# Edits to a minibinder against a tail assembly chaperone

The target was a tail assembly chaperone.

Target sequence: MAKKFSIKRDPTFKATVNLPSPGQEPVPVEFTFKWMDRKELTKFNDDRYQFFVTKVPDYAKEEGVTGIDVAQFVIDYEVPQLRAIIAGWDIEEEFNDENLQALVEAGSELPAAIVNGYLASYDKAREGN

Starting binder: KLTKKQLILVLFIIAVNQFGMGDFDIDELYDEFLEEYPGAEDKEPREAAALMYKFLEEKVKNQ

A model of the two together, with the target as the first chain:
Amino acid sequence: MAKKFSIKRDPTFKATVNLPSPGQEPVPVEFTFKWMDRKELTKFNDDRYQFFVTKVPDYAKEEGVTGIDVAQFVIDYEVPQLRAIIAGWDIEEEFNDENLQALVEAGSELPAAIVNGYLASYDKAREGN
Amino acid sequence: KLTKKQLILVLFIIAVNQFGMGDFDIDELYDEFLEEYPGAEDKEPREAAALMYKFLEEKVKNQ
Repeated sequence: MAKKFSIKRDPTFKATVNLPSPGQEPVPVEFTFKWMDRKELTKFNDDRYQFFVTKVPDYAKEEGVTGIDVAQFVIDYEVPQLRAIIAGWDIEEEFNDENLQALVEAGSELPAAIVNGYLASYDKAREGN
Repeated sequence: KLTKKQLILVLFIIAVNQFGMGDFDIDELYDEFLEEYPGAEDKEPREAAALMYKFLEEKVKNQ
């Protein structure tokens, strides 16, 4: 592979994320992630912040909303969030919409690990702040 | 169905998970949060959520 740096980066990059498992050691999984430029990444992070500090509290305080409703509200956000950053994965199940939904529903710790691993990949490549 | 204190705690658990701190002792971490931001349990949910984000951001930076 050529060693010259190019301003036009590949649209994807690979990173290993340690996926937590209940009662077991985390499993390293290679993801193929979609690359975001500085403005895109800033918007991604701002959308995460705004979802948590405004949308979740606004929903959770509505009359009749239960803890299960709030959990589903978060799941409904996390699926498209992950779809926006994942182009592929090296896990037993095929990468598709059905299995992405199942992954998010399997545990709240899984989407968090993936998003944090995604963001951490940028910190290693650049001076993160 | 959720009381205000239950709602604030639910928000805190969501934030802890979002920051990848789900393996921390939630009760201990919540006590630390309330020590830094006394009265957060009685604030409007949006205000409490913003304080949680600040608290957890600082925790991650002080690793």

All structures and binding outcomes described here were computed, not measured.

## L7Q+V10L+L11I+Q18M

L7Q+V10L+L11I+Q18M: no predicted change in binding. In the binder's first helix, Gln7 lay against target Ala60 and Lys61 as leucine had, Leu10 made no stable contact, and Ile11 exchanged target Val56 for Phe52 and Ala60. Binder Met18 met target Phe52 but lacked the earlier backbone hydrogen bond to target Asn116. Gains and losses may have canceled, and the starting design remained the parent.

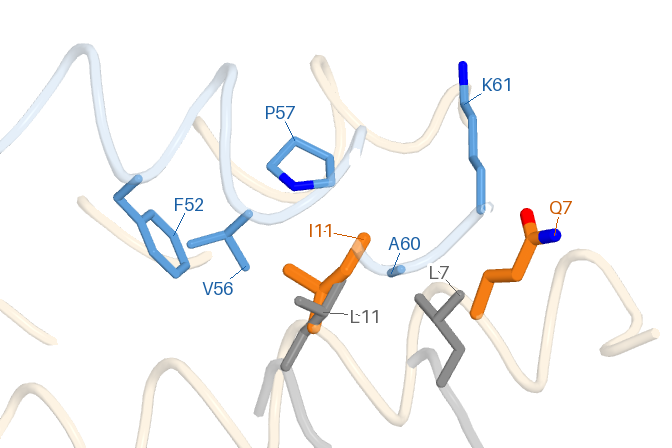
L11I and L7Q near target Phe52, Pro57, Ala60 and Lys61, with old side chains gray, new ones orange and target residues blue. Only one of the repeated predictions is pictured each time, with dashes for its possible hydrogen bonds; the text goes by what most predictions agree on, which may be fewer bonds.

## Y53Q

The predicted outcome of Y53Q was no real change in binding. Gln53, in the binder's third helix, kept the contact with target Tyr49 and lost that with Phe52, which binder Gln18 now touched. The aromatic ring appeared dispensable, but the edit was not retained.

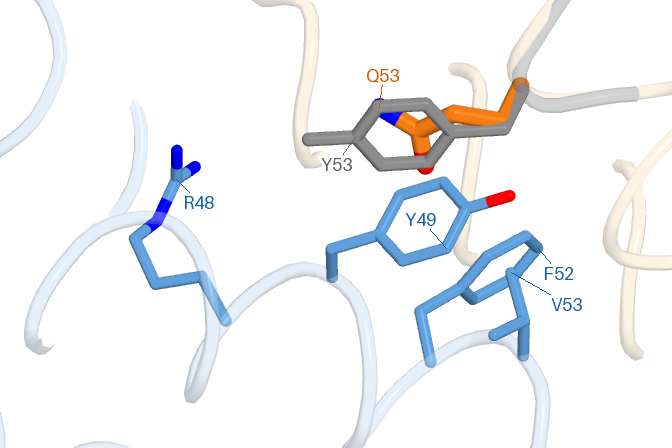
Y53Q near target Tyr49, Phe52 and Val53.

## K1D+L7Y+P45I+M52V

K1D+L7Y+P45I+M52V was a heavy loser for predicted binding, and the mutant could not be placed reliably on the target. In the parent, binder Leu7, Pro45 and Met52 had rested against target Ala60 and Lys61, Pro57, and Phe52, respectively. No single edit could be blamed.

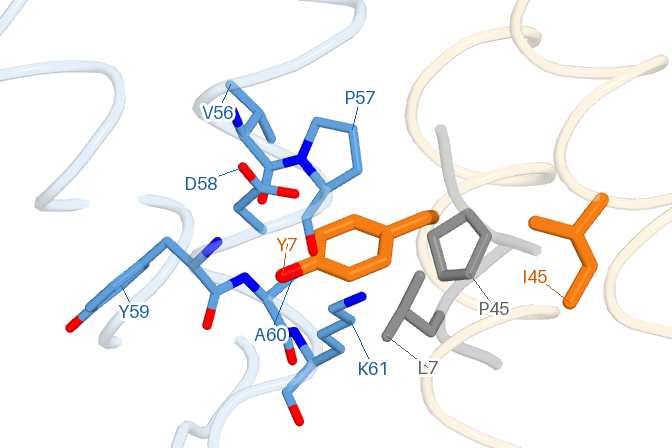
L7Y and P45I overlaid on the parent's pose, near target Pro57, Ala60 and Lys61.

## L7Q

As a result of L7Q alone, predicted affinity increased. Binder Gln7 still lay against target Ala60 and Lys61, and its polar tip may have suited the lysine's surroundings better than leucine did. Elsewhere, a few packing contacts lapsed, but binder Glu44 formed a salt bridge with target Lys61, and binder Gln18 hydrogen-bonded to target Glu78. This mutant became the parent.

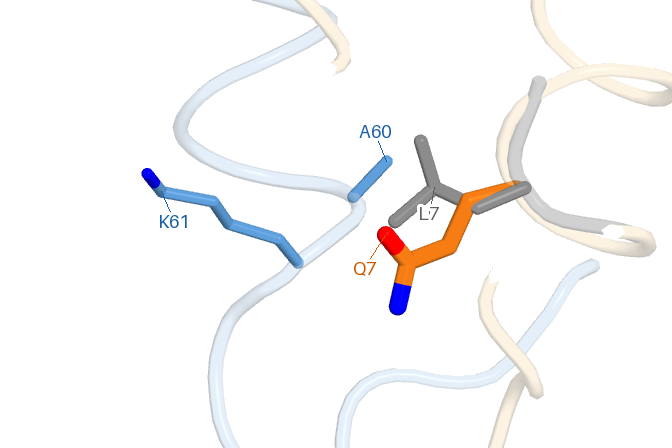
L7Q beside target Ala60 and Lys61.

## L2A+V10R+L11R+P45V

L2A+V10R+L11R+P45V: a far worse predicted binder, with no dependable binding mode. Binder Val10 and Leu11 had covered target Val70, Val56 and Pro57, a nonpolar patch probably ill suited to arginine. Shortening binder Leu2 beside target Thr66, or replacing binder Pro45, could also have contributed.

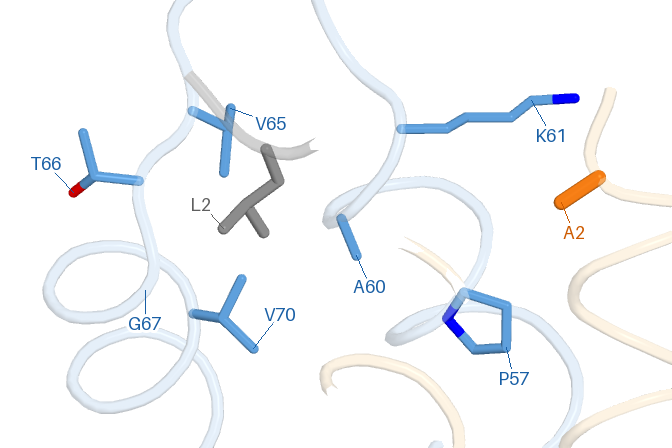
L2A overlaid on the parent's pose, near target Val65, Thr66 and Gly67.

## Q18M+D23G+R46E

The predicted outcome of Q18M+D23G+R46E was a loss of binding. Binder Met18 gave up the hydrogen bond to target Glu78 but gained target Arg48, while loop position 23 stayed off the interface. In the binder's third helix, Glu46 replaced a salt bridge to target Asp58 with a like-charge pairing, a plausible cost. The parent was kept.

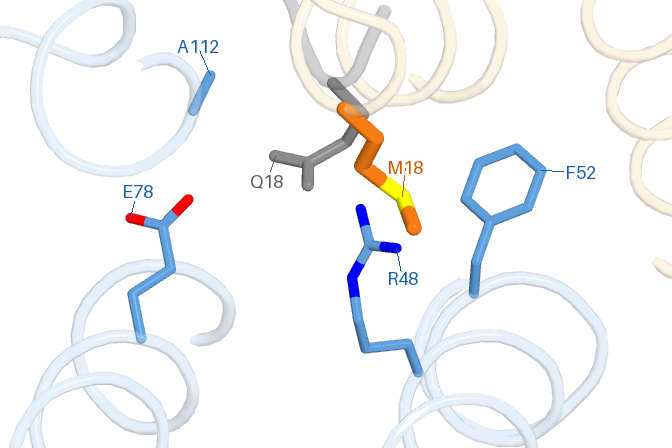
Q18M among target Arg48, Phe52 and Glu78.

## Q18Y+P45A+A49V

Q18Y+P45A+A49V lost badly on predicted binding and gave no credible complex. Larger side chains may have crowded binder position 18, beside target Phe52, or position 49, beside target Val53. Binder Pro45, which had touched target Pro57 and Lys61, was also removed, so the cause was unresolved.

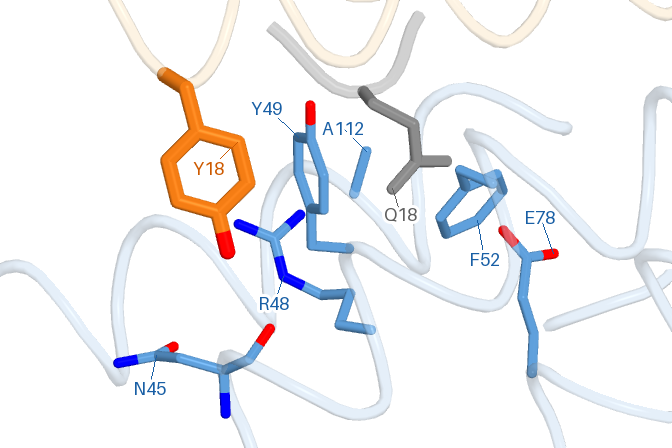
Q18Y overlaid on the parent's pose, near target Arg48, Phe52 and Glu78.

## L2M+Q18M+E44D

With L2M+Q18M+E44D, predicted affinity rose. In the binder's N-terminal loop, Met2 extended beyond target Thr66 to Ala60 and Gly67. Binder Met18 rested against target Arg48 and Phe52, with backbone hydrogen bonds to Arg48 and Asn116, and binder Asp44 preserved the salt bridge to target Lys61. Broader packing by the flexible methionines was a likely explanation, although no edit was isolated. All three were carried forward.

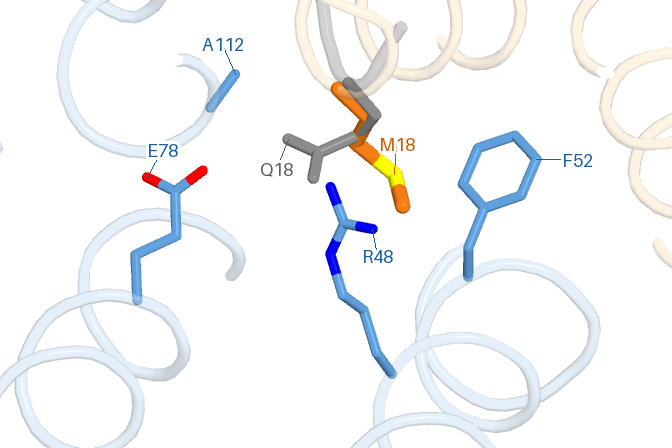
Q18M beside target Arg48, Phe52 and Glu78.

## K1S+F19L+R46E

K1S+F19L+R46E: a worse predicted binder. Binder positions 1 and 19 only grazed the target before and after. Binder Glu46 again faced target Asp58 with the same charge, and the binder's hold on target Val70 and Val74 lapsed. Either could have contributed, and the edits were dropped.

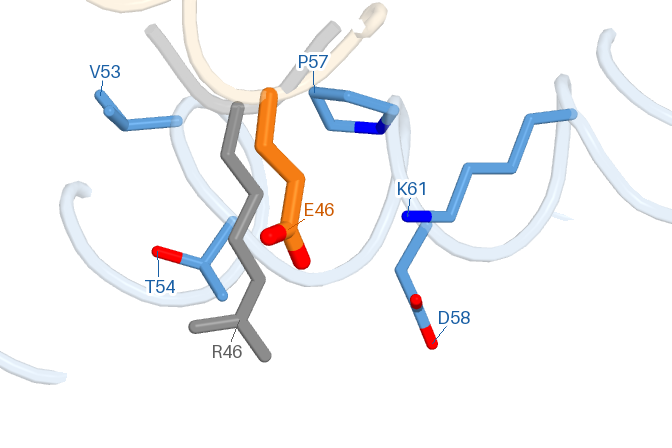
R46E near target Thr54, Pro57 and Asp58.

## K1S

The predicted outcome of K1S alone was essentially unchanged binding. Binder Ser1 added a hydrogen bond to the backbone of target Gly64, probably worth little at a chain end where water competes. This pointed to the other edits as the source of the preceding loss. The parent stood.

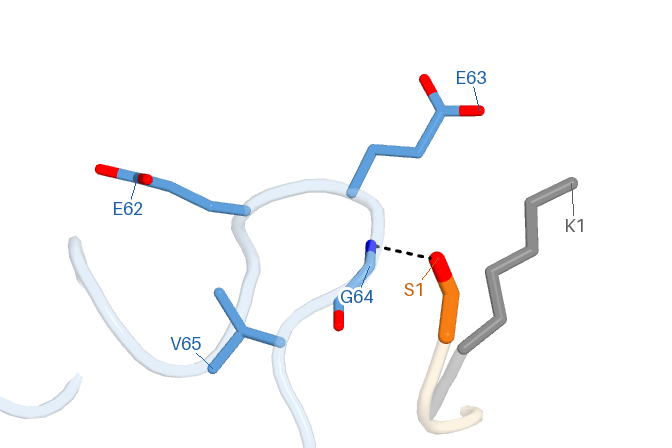
K1S beside target Glu63, Gly64 and Val65.

## R46E+A50K+M52I

R46E+A50K+M52I was neutral for predicted binding and was not adopted. Binder Glu46 still sat near target Asp58, but binder Lys50 now lay against target Val53, and binder Ile52 and Leu11 both touched target Phe52. The added packing, or the lysine's positive charge, may have offset the lost salt bridge.

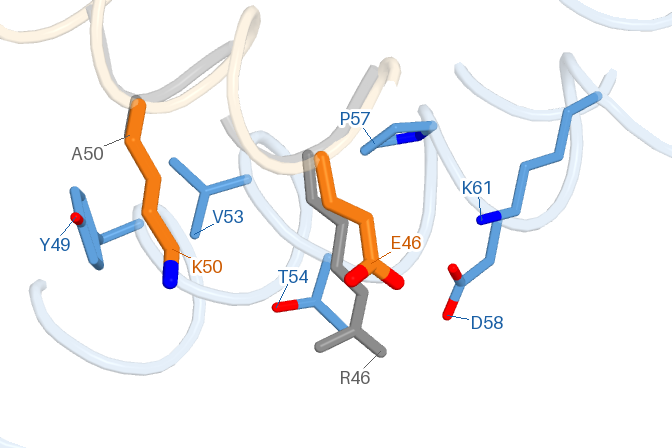
R46E and A50K near target Val53, Pro57 and Asp58.

## K1Q+M18Q+R46M

As a result of K1Q+M18Q+R46M, predicted affinity decreased. Binder Gln1 and Gln18 hydrogen-bonded to target Gly64 and Arg48, respectively, but binder Met46 could not form a salt bridge with target Asp58. Binder Ala15 and Ala49 also left target Phe52. The polar contacts apparently did not make up for these losses, and the parent was retained.

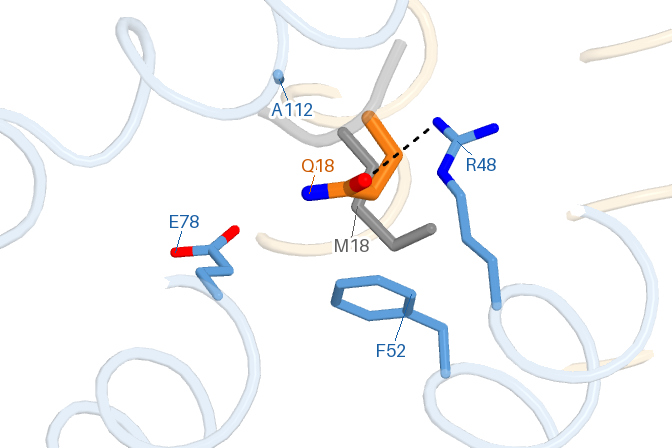
M18Q among target Arg48, Phe52 and Glu78.

## K1R+L11N+A15Y+P45E

K1R+L11N+A15Y+P45E: a much worse predicted binder. Binder Arg1 and Glu45 formed salt bridges with target Glu63 and Lys61, and binder Tyr15 hydrogen-bonded to the backbone of target Phe52. However, binder Asn11 only brushed target Val56 and Pro57, and binder position 45 no longer covered Pro57. Nonpolar packing seemed to matter more than the added polar pairs.

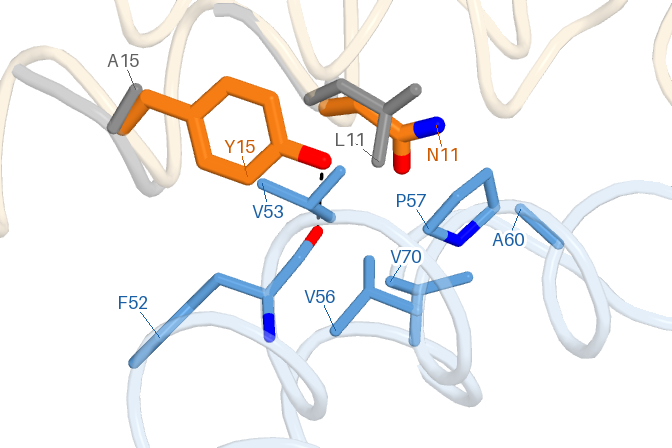
L11N and A15Y near target Phe52, Val56 and Pro57.

## K1S+V10L+L11I+A15L

The predicted outcome of K1S+V10L+L11I+A15L was a gain in binding. Binder Leu10 kept target Val70, Ile11 shifted from target Val56 to Ala60 while holding Pro57, and Leu15 put a larger side chain against target Phe52. Binder Gln7 gained a hydrogen bond to the backbone of target Ala60. Since K1S alone had been neutral, the gain probably came from a closer fit along the binder's first helix. This mutant became the parent.

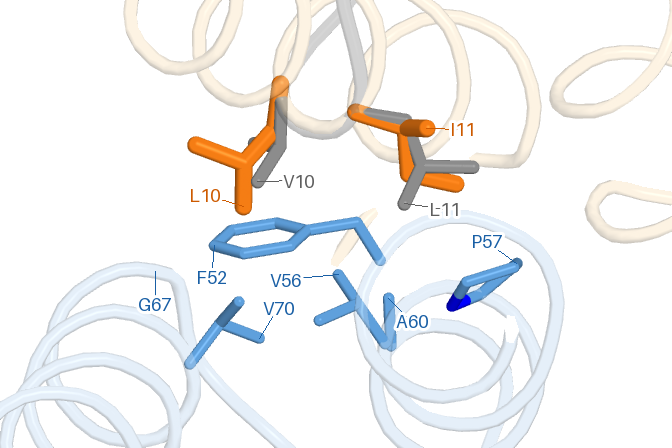
L11I and V10L near target Pro57, Ala60 and Val70.

## R46Y

R46Y was a loser for predicted binding and was discarded. Binder Tyr46 touched target Thr54 as arginine had, but the salt bridge to target Asp58 disappeared and no other contact changed. This was the clearest evidence that the positive charge helped.

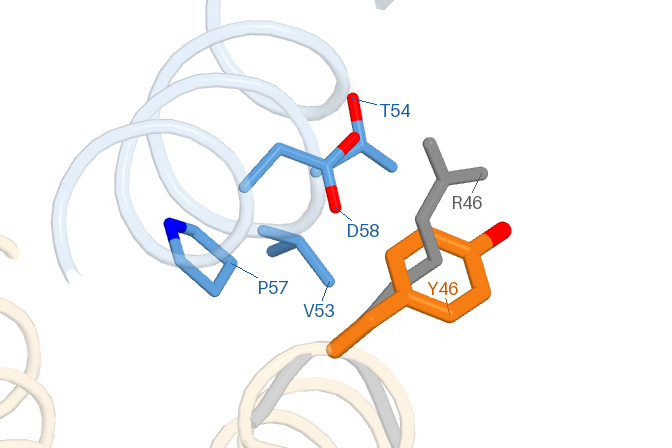
R46Y beside target Thr54 and Asp58.

## M2L+D44E+R46Q+Y53M

With M2L+D44E+R46Q+Y53M, predicted affinity fell. Binder Glu44 and Met53 preserved their predecessors' contacts. Binder Leu2, however, lost target Ala60 and Gly67, and binder Gln46 lost target Asp58, making those edits the likelier causes. The parent was unchanged.

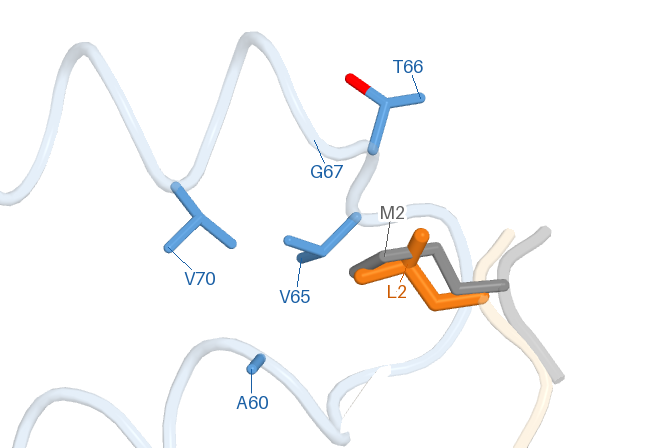
M2L near target Ala60, Thr66 and Gly67.

## M18F

M18F: no appreciable change in predicted binding. Binder Phe18 reproduced methionine's packing against target Arg48 and Phe52 and its backbone hydrogen bonds, so the site evidently had room for a ring. Methionine was kept.

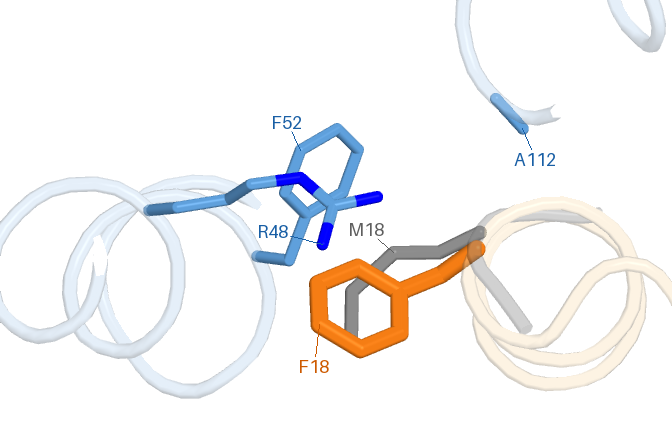
M18F beside target Arg48, Phe52 and Ala112.

## M2E+F19E+A49F

The predicted outcome of M2E+F19E+A49F was a large loss of binding, with no trustworthy placement on the target. Binder Ala49 had sat against target Val53 and Pro57, probably leaving too little room for phenylalanine. The acids, replacing binder Met2 near target Ala60 and binder Phe19 at the interface's edge, may also have hurt.

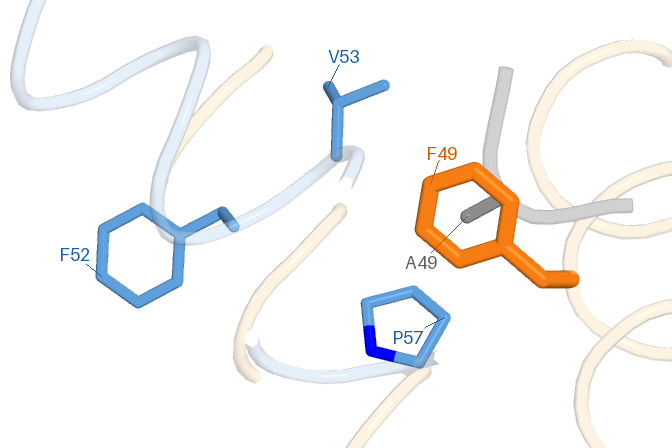
A49F near target Phe52, Val53 and Pro57.

## Final design and target preferences

The best design carried K1S+L2M+L7Q+V10L+L11I+A15L+Q18M+E44D. It was predicted to bind far better than the starting design, with a confidently modeled interface.

Final binder: SMTKKQQILLIFIILVNMFGMGDFDIDELYDEFLEEYPGAEDKDPREAAALMYKFLEEKVKNQ

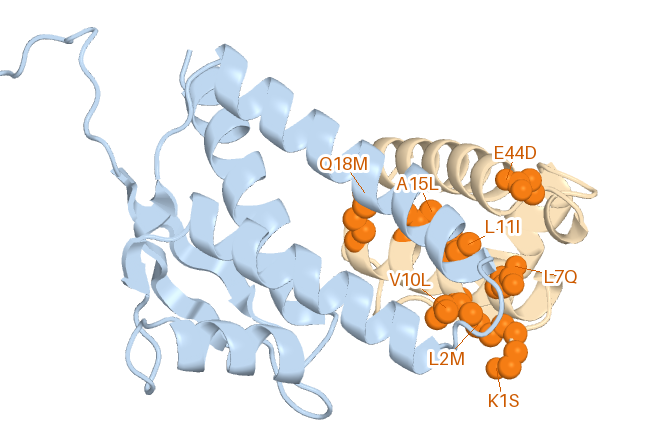
The final complex, with the target pale blue, the binder pale orange and side chains that differ from the start as orange spheres.

The predictions favored nonpolar side chains along the binder's first helix: Leu10, Ile11, Ile14 and Leu15 over target Phe52, Pro57, Ala60, Val70 and Val74, and methionine or phenylalanine at position 18 against target Arg48 and Phe52. Binder Met2 extended this surface to target Thr66 and Gly67.

Around it, they favored binder Gln7 beside target Ala60 and Lys61, an acid at binder position 44 for target Lys61, and binder Arg46 for target Asp58. Binder Asn17, never edited, hydrogen-bonded to target Ser108. Binder positions 1 and 53 tolerated substitution.

The predictions disfavored polar or charged residues at binder position 11, replacement of binder Pro45 and enlargement of binder Ala49, although each was tested only alongside other edits. Removing binder Arg46 lowered predicted binding in every mutant but one, where accompanying edits may have compensated.